Side-chain replacements in a nanobody directed at dynein light chain

A glutamate in a short loop between helices was the most distinctive residue of the site on dynein light chain, since all three complementarity-determining regions (CDRs) of the starting nanobody converged on it. All structures and changes in binding described here were computed, and none was measured experimentally.

Target sequence: MADEKSTPTQATIKSADMADEMQKVAIQTAIDALEKHEIEKDIAAYIKRDFDKRYGPTWHVVVGKSFGSFCTHESGHFVYFYLGSIAILLFKAG

Starting nanobody: QVQLQESGGGLVQPGGSLRLSCAASGFTISTYNMYWVRQAPEKGLEWVSTILHLAGLKYYADSVKGRFTVSRDNAKNTLYLQMNSLKPEDAAQYYCAKRLSPSSESPILYRGQGTQVTVSS

Predicted structure:
Amino acid sequence: MADEKSTPTQATIKSADMADEMQKVAIQTAIDALEKHEIEKDIAAYIKRDFDKRYGPTWHVVVGKSFGSFCTHESGHFVYFYLGSIAILLFKAG
Amino acid sequence: QVQLQESGGGLVQPGGSLRLSCAASGFTISTYNMYWVRQAPEKGLEWVSTILHLAGLKYYADSVKGRFTVSRDNAKNTLYLQMNSLKPEDAAQYYCAKRLSPSSESPILYRGQGTQVTVSS
Repeated sequence: MADEKSTPTQATIKSADMADEMQKVAIQTAIDALEKHEIEKDIAAYIKRDFDKRYGPTWHVVVGKSFGSFCTHESGHFVYFYLGSIAILLFKAG
Repeated sequence: QVQLQESGGGLVQPGGSLRLSCAASGFTISTYNMYWVRQAPEKGLEWVSTILHLAGLKYYADSVKGRFTVSRDNAKNTLYLQMNSLKPEDAAQYYCAKRLSPSSESPILYRGQGTQVTVSS
């Protein structure tokens, strides 16, 4: 297993239009957020802020156990994945 | 009143097993990330294990990986640490802990009184 940080092998990609390296960053950023925050809103804010800083605005994040979604995103800037029982939707639009 | 009560410690031979329990009251453990930490005599506090409440992911210090398993029973509001293949270096006071608030910028942990684990031949 990986070090003190979680590994990408704990993630299940459900849908992606995103470069592989960026997907790895998304997964690791989400793991970091889960370790630091216990409320879905704060986890989403952490991931959004990190991606806005890394890749420029404007990113949007939804975190939860069950939700429906439909969104239009910039090409190459969408990922939807699970970490354990929690779903994370991350995309750039605007 | 928030309380964490550790139990299950004791004296065990090297290679033996113990199961620690951490009974929580005054809060619901399923809403917090929960931690096991330990302190050997004249040493600082050492992180042992984490279980994340939202994702259910489990993490372990390298020194215990493969030998210890963290779990929880939400119906009993209790956290567990199964410790197998115990070594003399695992001897310590073991504490369960939680963050003071669910989304604190400070990593200040609230912990119980602990339970003593002694490993000797």

That glutamate, E38, was met by binder residues N33, H53 and R99. Nearby, the binder's CDR2 lay against target helix residues L34 and E35 and extended to S85 and I86. Each step made one replacement in the baseline, meaning the best design up to that point.

Step 1. With S104Q in place in CDR3, the binder appeared to roughly match the baseline in predicted binding. Serine and glutamine alike only grazed target K36, so the longer side chain evidently found nothing more to hold. Serine was retained.

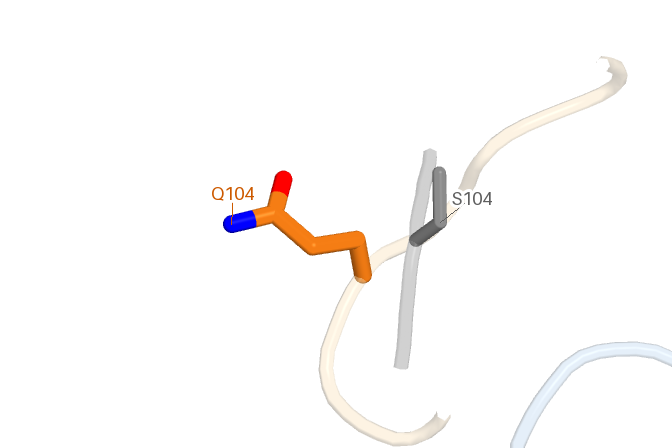
S104Q, with the old side chain gray and the new one orange; target residues, blue in the close-ups, are here too distant to be drawn. Throughout, dashed lines are the polar contacts of just the one model drawn; the text goes by what most predictions agree on, which may be fewer bonds.

Step 2. With N33D in CDR1, the binder was predicted to fall far below the baseline. Asparagine had hydrogen-bonded to the backbone of target L34, and had engaged E38 through packing and its own backbone. Aspartate yielded no reliable pose and was discarded. Its side chain cannot donate a hydrogen bond, and its charge probably repelled E38.

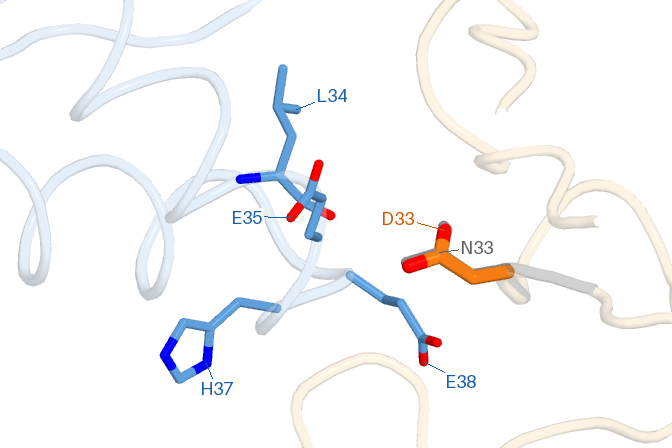
N33D laid onto the earlier design's pose, beside target L34, E35, H37 and E38.

Step 3. Here P102R, in CDR3, was examined, and predicted binding was enhanced. Arginine rested on target I39, as proline had. Elsewhere, binder A55 gained a main-chain hydrogen bond with target S85, while binder Y59 drew away from E35. A positive charge may have suited this acidic region, although the new arginine formed no salt bridge. P102R entered the baseline.

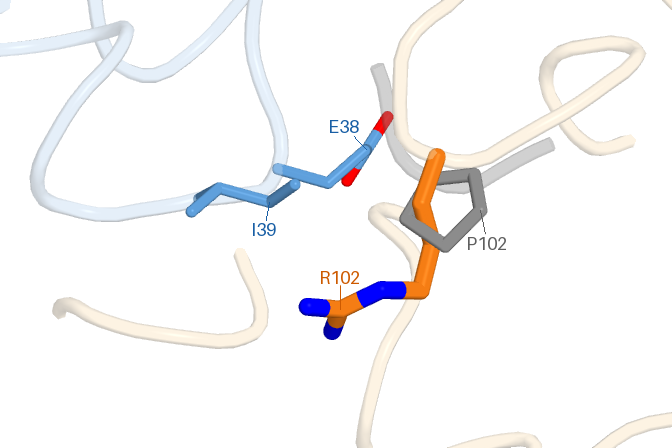
P102R with target E38 and I39.

Step 4. Given N33R, the binder was expected to bind much worse. No dependable complex emerged, and asparagine stayed. Although arginine complements the charge of target E38, it was probably too long for the space where asparagine reached the L34 backbone.

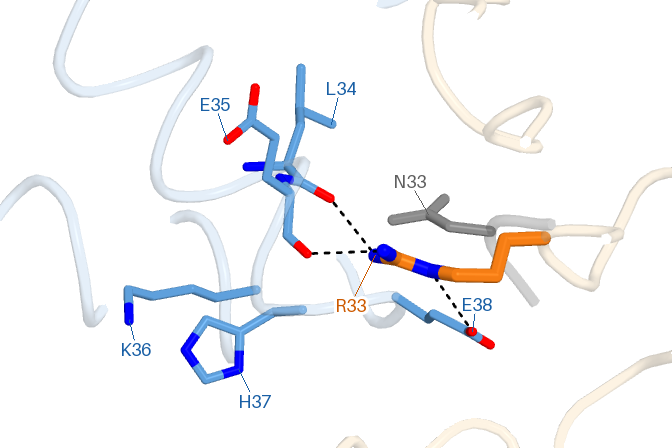
N33R with target residues L34 through E38.

Step 5. Relative to the baseline, L52M in CDR2 seemed to disfavor the modelled complex and was not kept. Methionine covered target L34 and E35 just as leucine had, and binder Y59 picked up a contact with target P8. These contacts did not explain the decline.

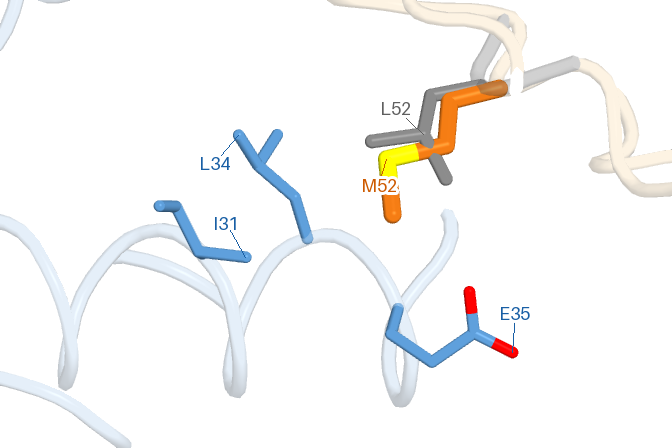
L52M with target I31, L34 and E35.

Step 6. With N33L in place, the binder appeared far weaker than the baseline in the prediction. The variant could not be placed with confidence and was dropped. Leucine is close to asparagine in size but nonpolar, which suggested that the amide's hydrogen bond to the target L34 backbone mattered.

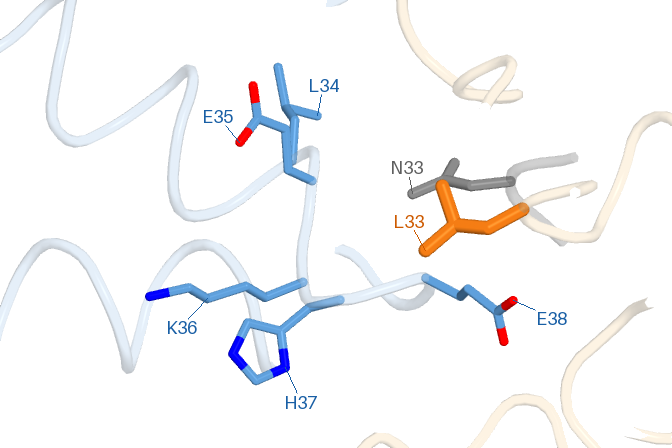
N33L with target residues L34 through E38.

Step 7. Carrying L54D in CDR2, the binder underperformed the baseline by a wide computed margin. Leucine had nestled among target L34, E40 and I86, with its backbone bonded to S85. Aspartate left the pose uncertain, plausibly because it removed hydrophobic surface and brought a negative charge near E40. Leucine remained.

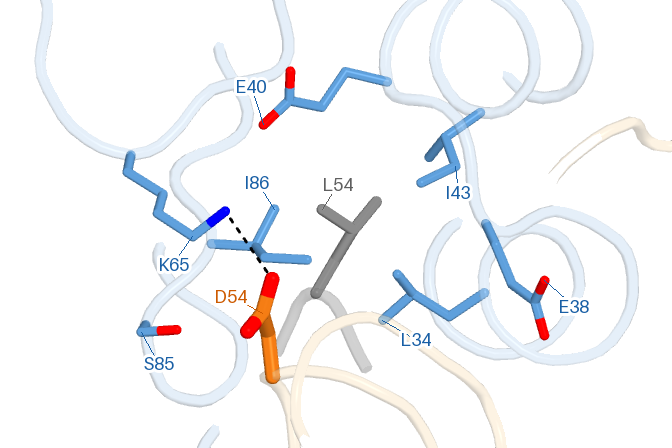
L54D with target residues including L34, E40, S85 and I86.

Step 8. The replacement A55H, also in CDR2, greatly diminished predicted binding. Alanine had shared a backbone-to-backbone hydrogen bond with target S85, whereas histidine gave no trustworthy arrangement. So close an approach of the main chains may have left no room for a ring, and alanine was kept.

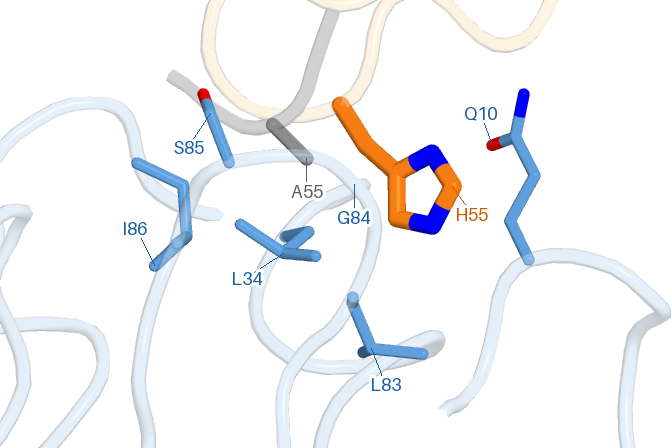
A55H with target Q10, L34 and L83 through I86.

Step 9. With R102V, the binder was predicted to bind less well. Valine touched target E38 as well as I39, but binder N33 lost its backbone hydrogen bond to E38. The added packing apparently did not make up for losing that bond or the positive charge, so arginine stayed.

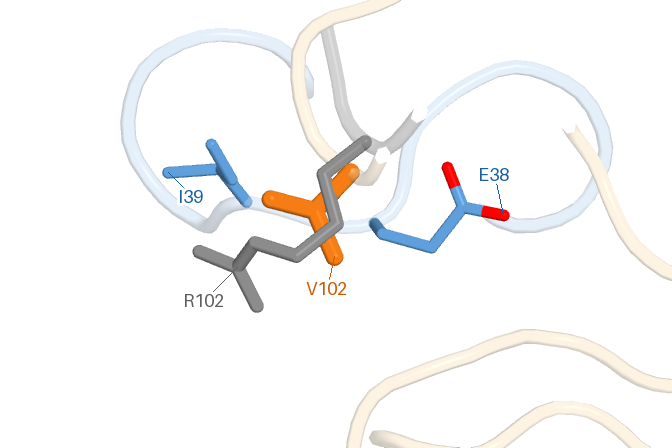
R102V with target E38 and I39.

Step 10. Compared with the baseline, Y32H in CDR1 seemed to leave predicted complex formation largely unaffected. Either ring only brushed target E38. Binder Y59 gained packing and a hydrogen bond with target E35, perhaps offsetting the loss of binder A55's bond to S85 and binder R99's salt bridge to E38. The baseline stood.

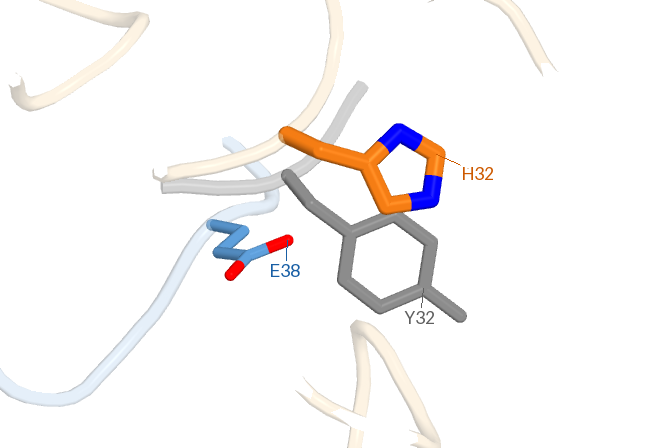
Y32H with target E38.

Step 11. With N33V in place, the modelled binder appeared to lag far behind the baseline. No credible pose was found, and the variant was set aside. Like aspartate and leucine, valine lacks a side-chain donor for the target L34 backbone, a likely reason for the loss.

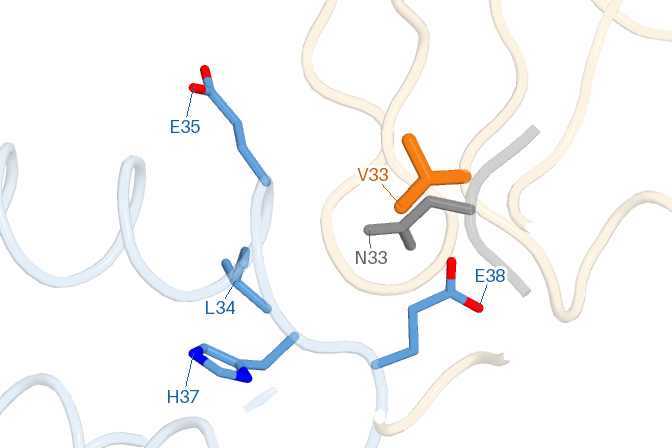
N33V with target L34, E35, H37 and E38.

Step 12. Bearing Y59F in CDR2, the binder approximately matched the baseline's computed binding. Tyrosine had only skimmed target I31 and E35; phenylalanine settled against I31, while binder A55 lost its bond to target S85. The hydroxyl seemed to contribute little, and the replacement was not adopted.

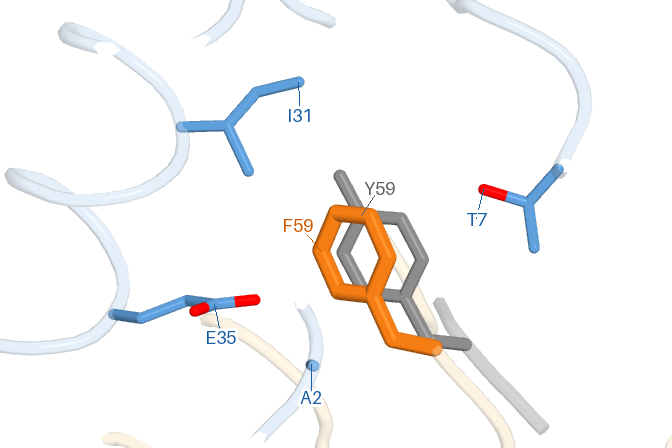
Y59F with target A2, T7, I31 and E35.

Step 13. When Y59W was examined, predicted binding was essentially unchanged. The larger ring pressed on target I31 and E35, but binder L52 lost contact with E35 and binder L54 with L34. Packing appeared to have been redistributed rather than increased, and tyrosine remained.

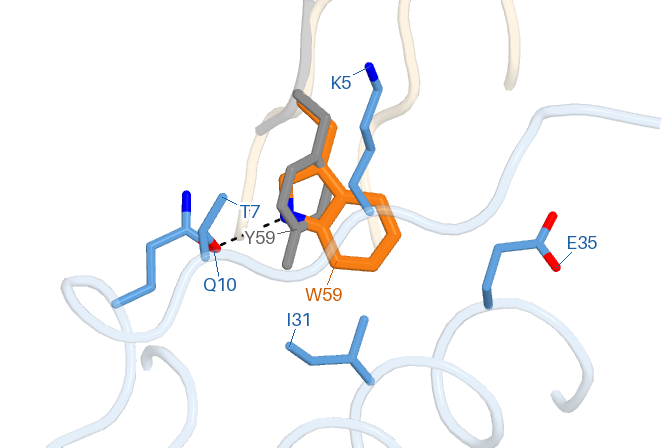
Y59W with target K5, T7, Q10, I31 and E35.

Step 14. If given R99Q in CDR3, the binder was expected to bind far more weakly. Arginine had hydrogen-bonded to the backbone of target E35 and K36, lain along K36 and formed a salt bridge with E38. Glutamine, shorter and neutral, presumably could not do all of this; its pose was unresolved, and arginine was retained.

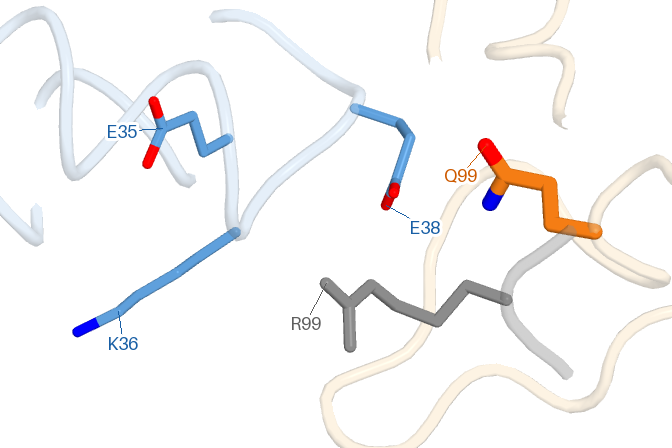
R99Q with target E35, K36 and E38.

Step 15. Relative to the baseline, G56N in CDR2 seemed to favor the modelled complex. Glycine had made no persistent contact, whereas asparagine hydrogen-bonded to target S85. Binder H53 also gained a hydrogen bond to target E38, and either addition may have helped. G56N was carried forward with P102R.

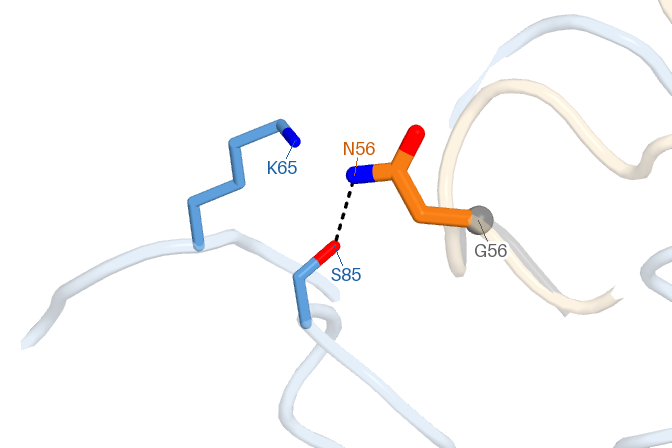
G56N with target K65 and S85.

Step 16. With Y59Q in place, the binder was predicted to outbind the baseline. Tyrosine had by then leaned on target T7; glutamine instead lay against E35 and hydrogen-bonded to it, although binder L54 lost contact with target I86. A flexible amide probably suited this glutamate better than the aromatic rings had. Y59Q joined the baseline.

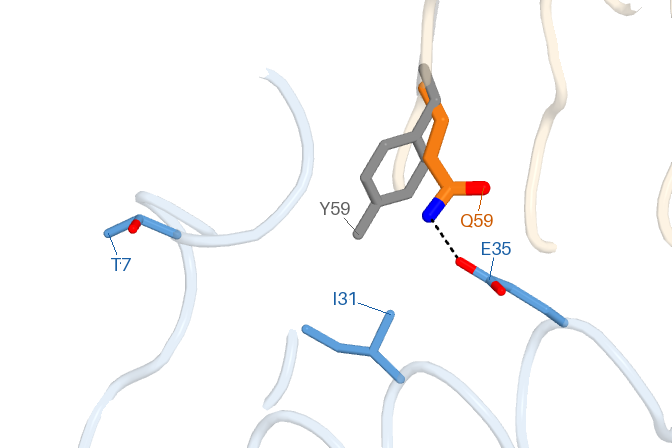
Y59Q with target T7, I31 and E35.

Step 17. With S103I in CDR3, the binder was about level with the baseline in predicted binding. Serine had lacked a stable contact, and isoleucine scarcely reached target I39, while binder R99 lost its packing and hydrogen bond with target K36. The replacement was not kept.

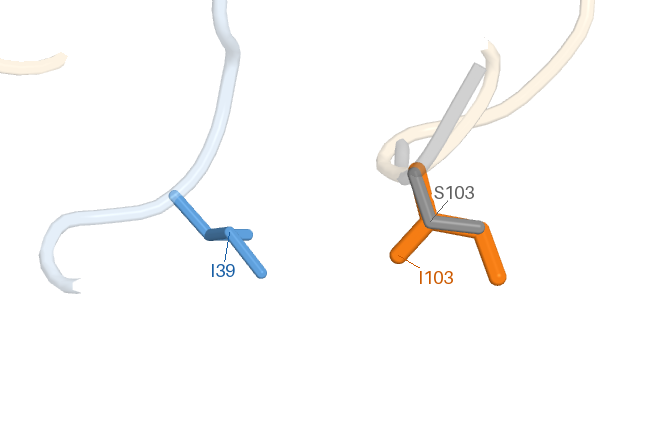
S103I with target I39.

The best design overall combined P102R, G56N and Y59Q. It was predicted to bind far better than the starting nanobody, with moderate confidence in its modelled interface.

Final nanobody: QVQLQESGGGLVQPGGSLRLSCAASGFTISTYNMYWVRQAPEKGLEWVSTILHLANLKQYADSVKGRFTVSRDNAKNTLYLQMNSLKPEDAAQYYCAKRLSRSSESPILYRGQGTQVTVSS

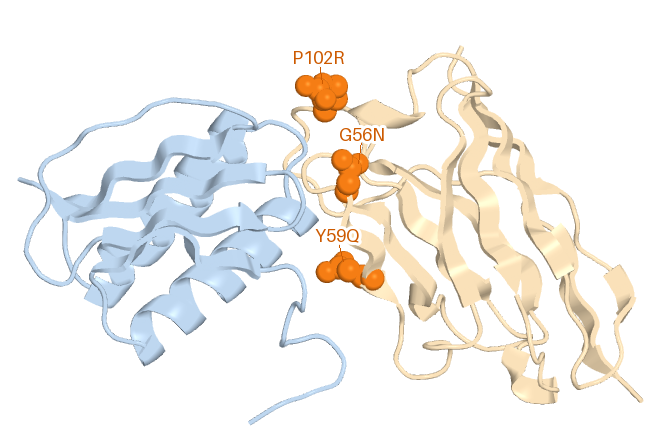
The final complex, with the target pale blue, the binder pale orange and the side chains changed by P102R, G56N and Y59Q as orange spheres.

Taken together, the predictions favored a binder that offered hydrogen bonds to the target backbone from L34 to E38 and answered the charge of E38. In the binder, this meant a compact amide at N33 and a long, positive side chain at R99, supported by H53, which was never varied. In CDR2, they favored leucines at positions 52 and 54 against target L34, and a small residue at position 55 beside target S85.

The predicted gains came from around this core, with arginine at binder position 102 near target E38 and I39, glutamine at 59 facing target E35, and asparagine at 56. The bond from N56 to target S85 was not among the final model's contacts, so the basis of that gain remained uncertain. The replacements at binder positions 32, 103 and 104 made little difference, as did exchanging rings at 59. The predictions disfavored methionine at 52 and valine at 102, and weighed most heavily against replacing N33, neutralizing R99, adding bulk at 55 or placing an acid at 54.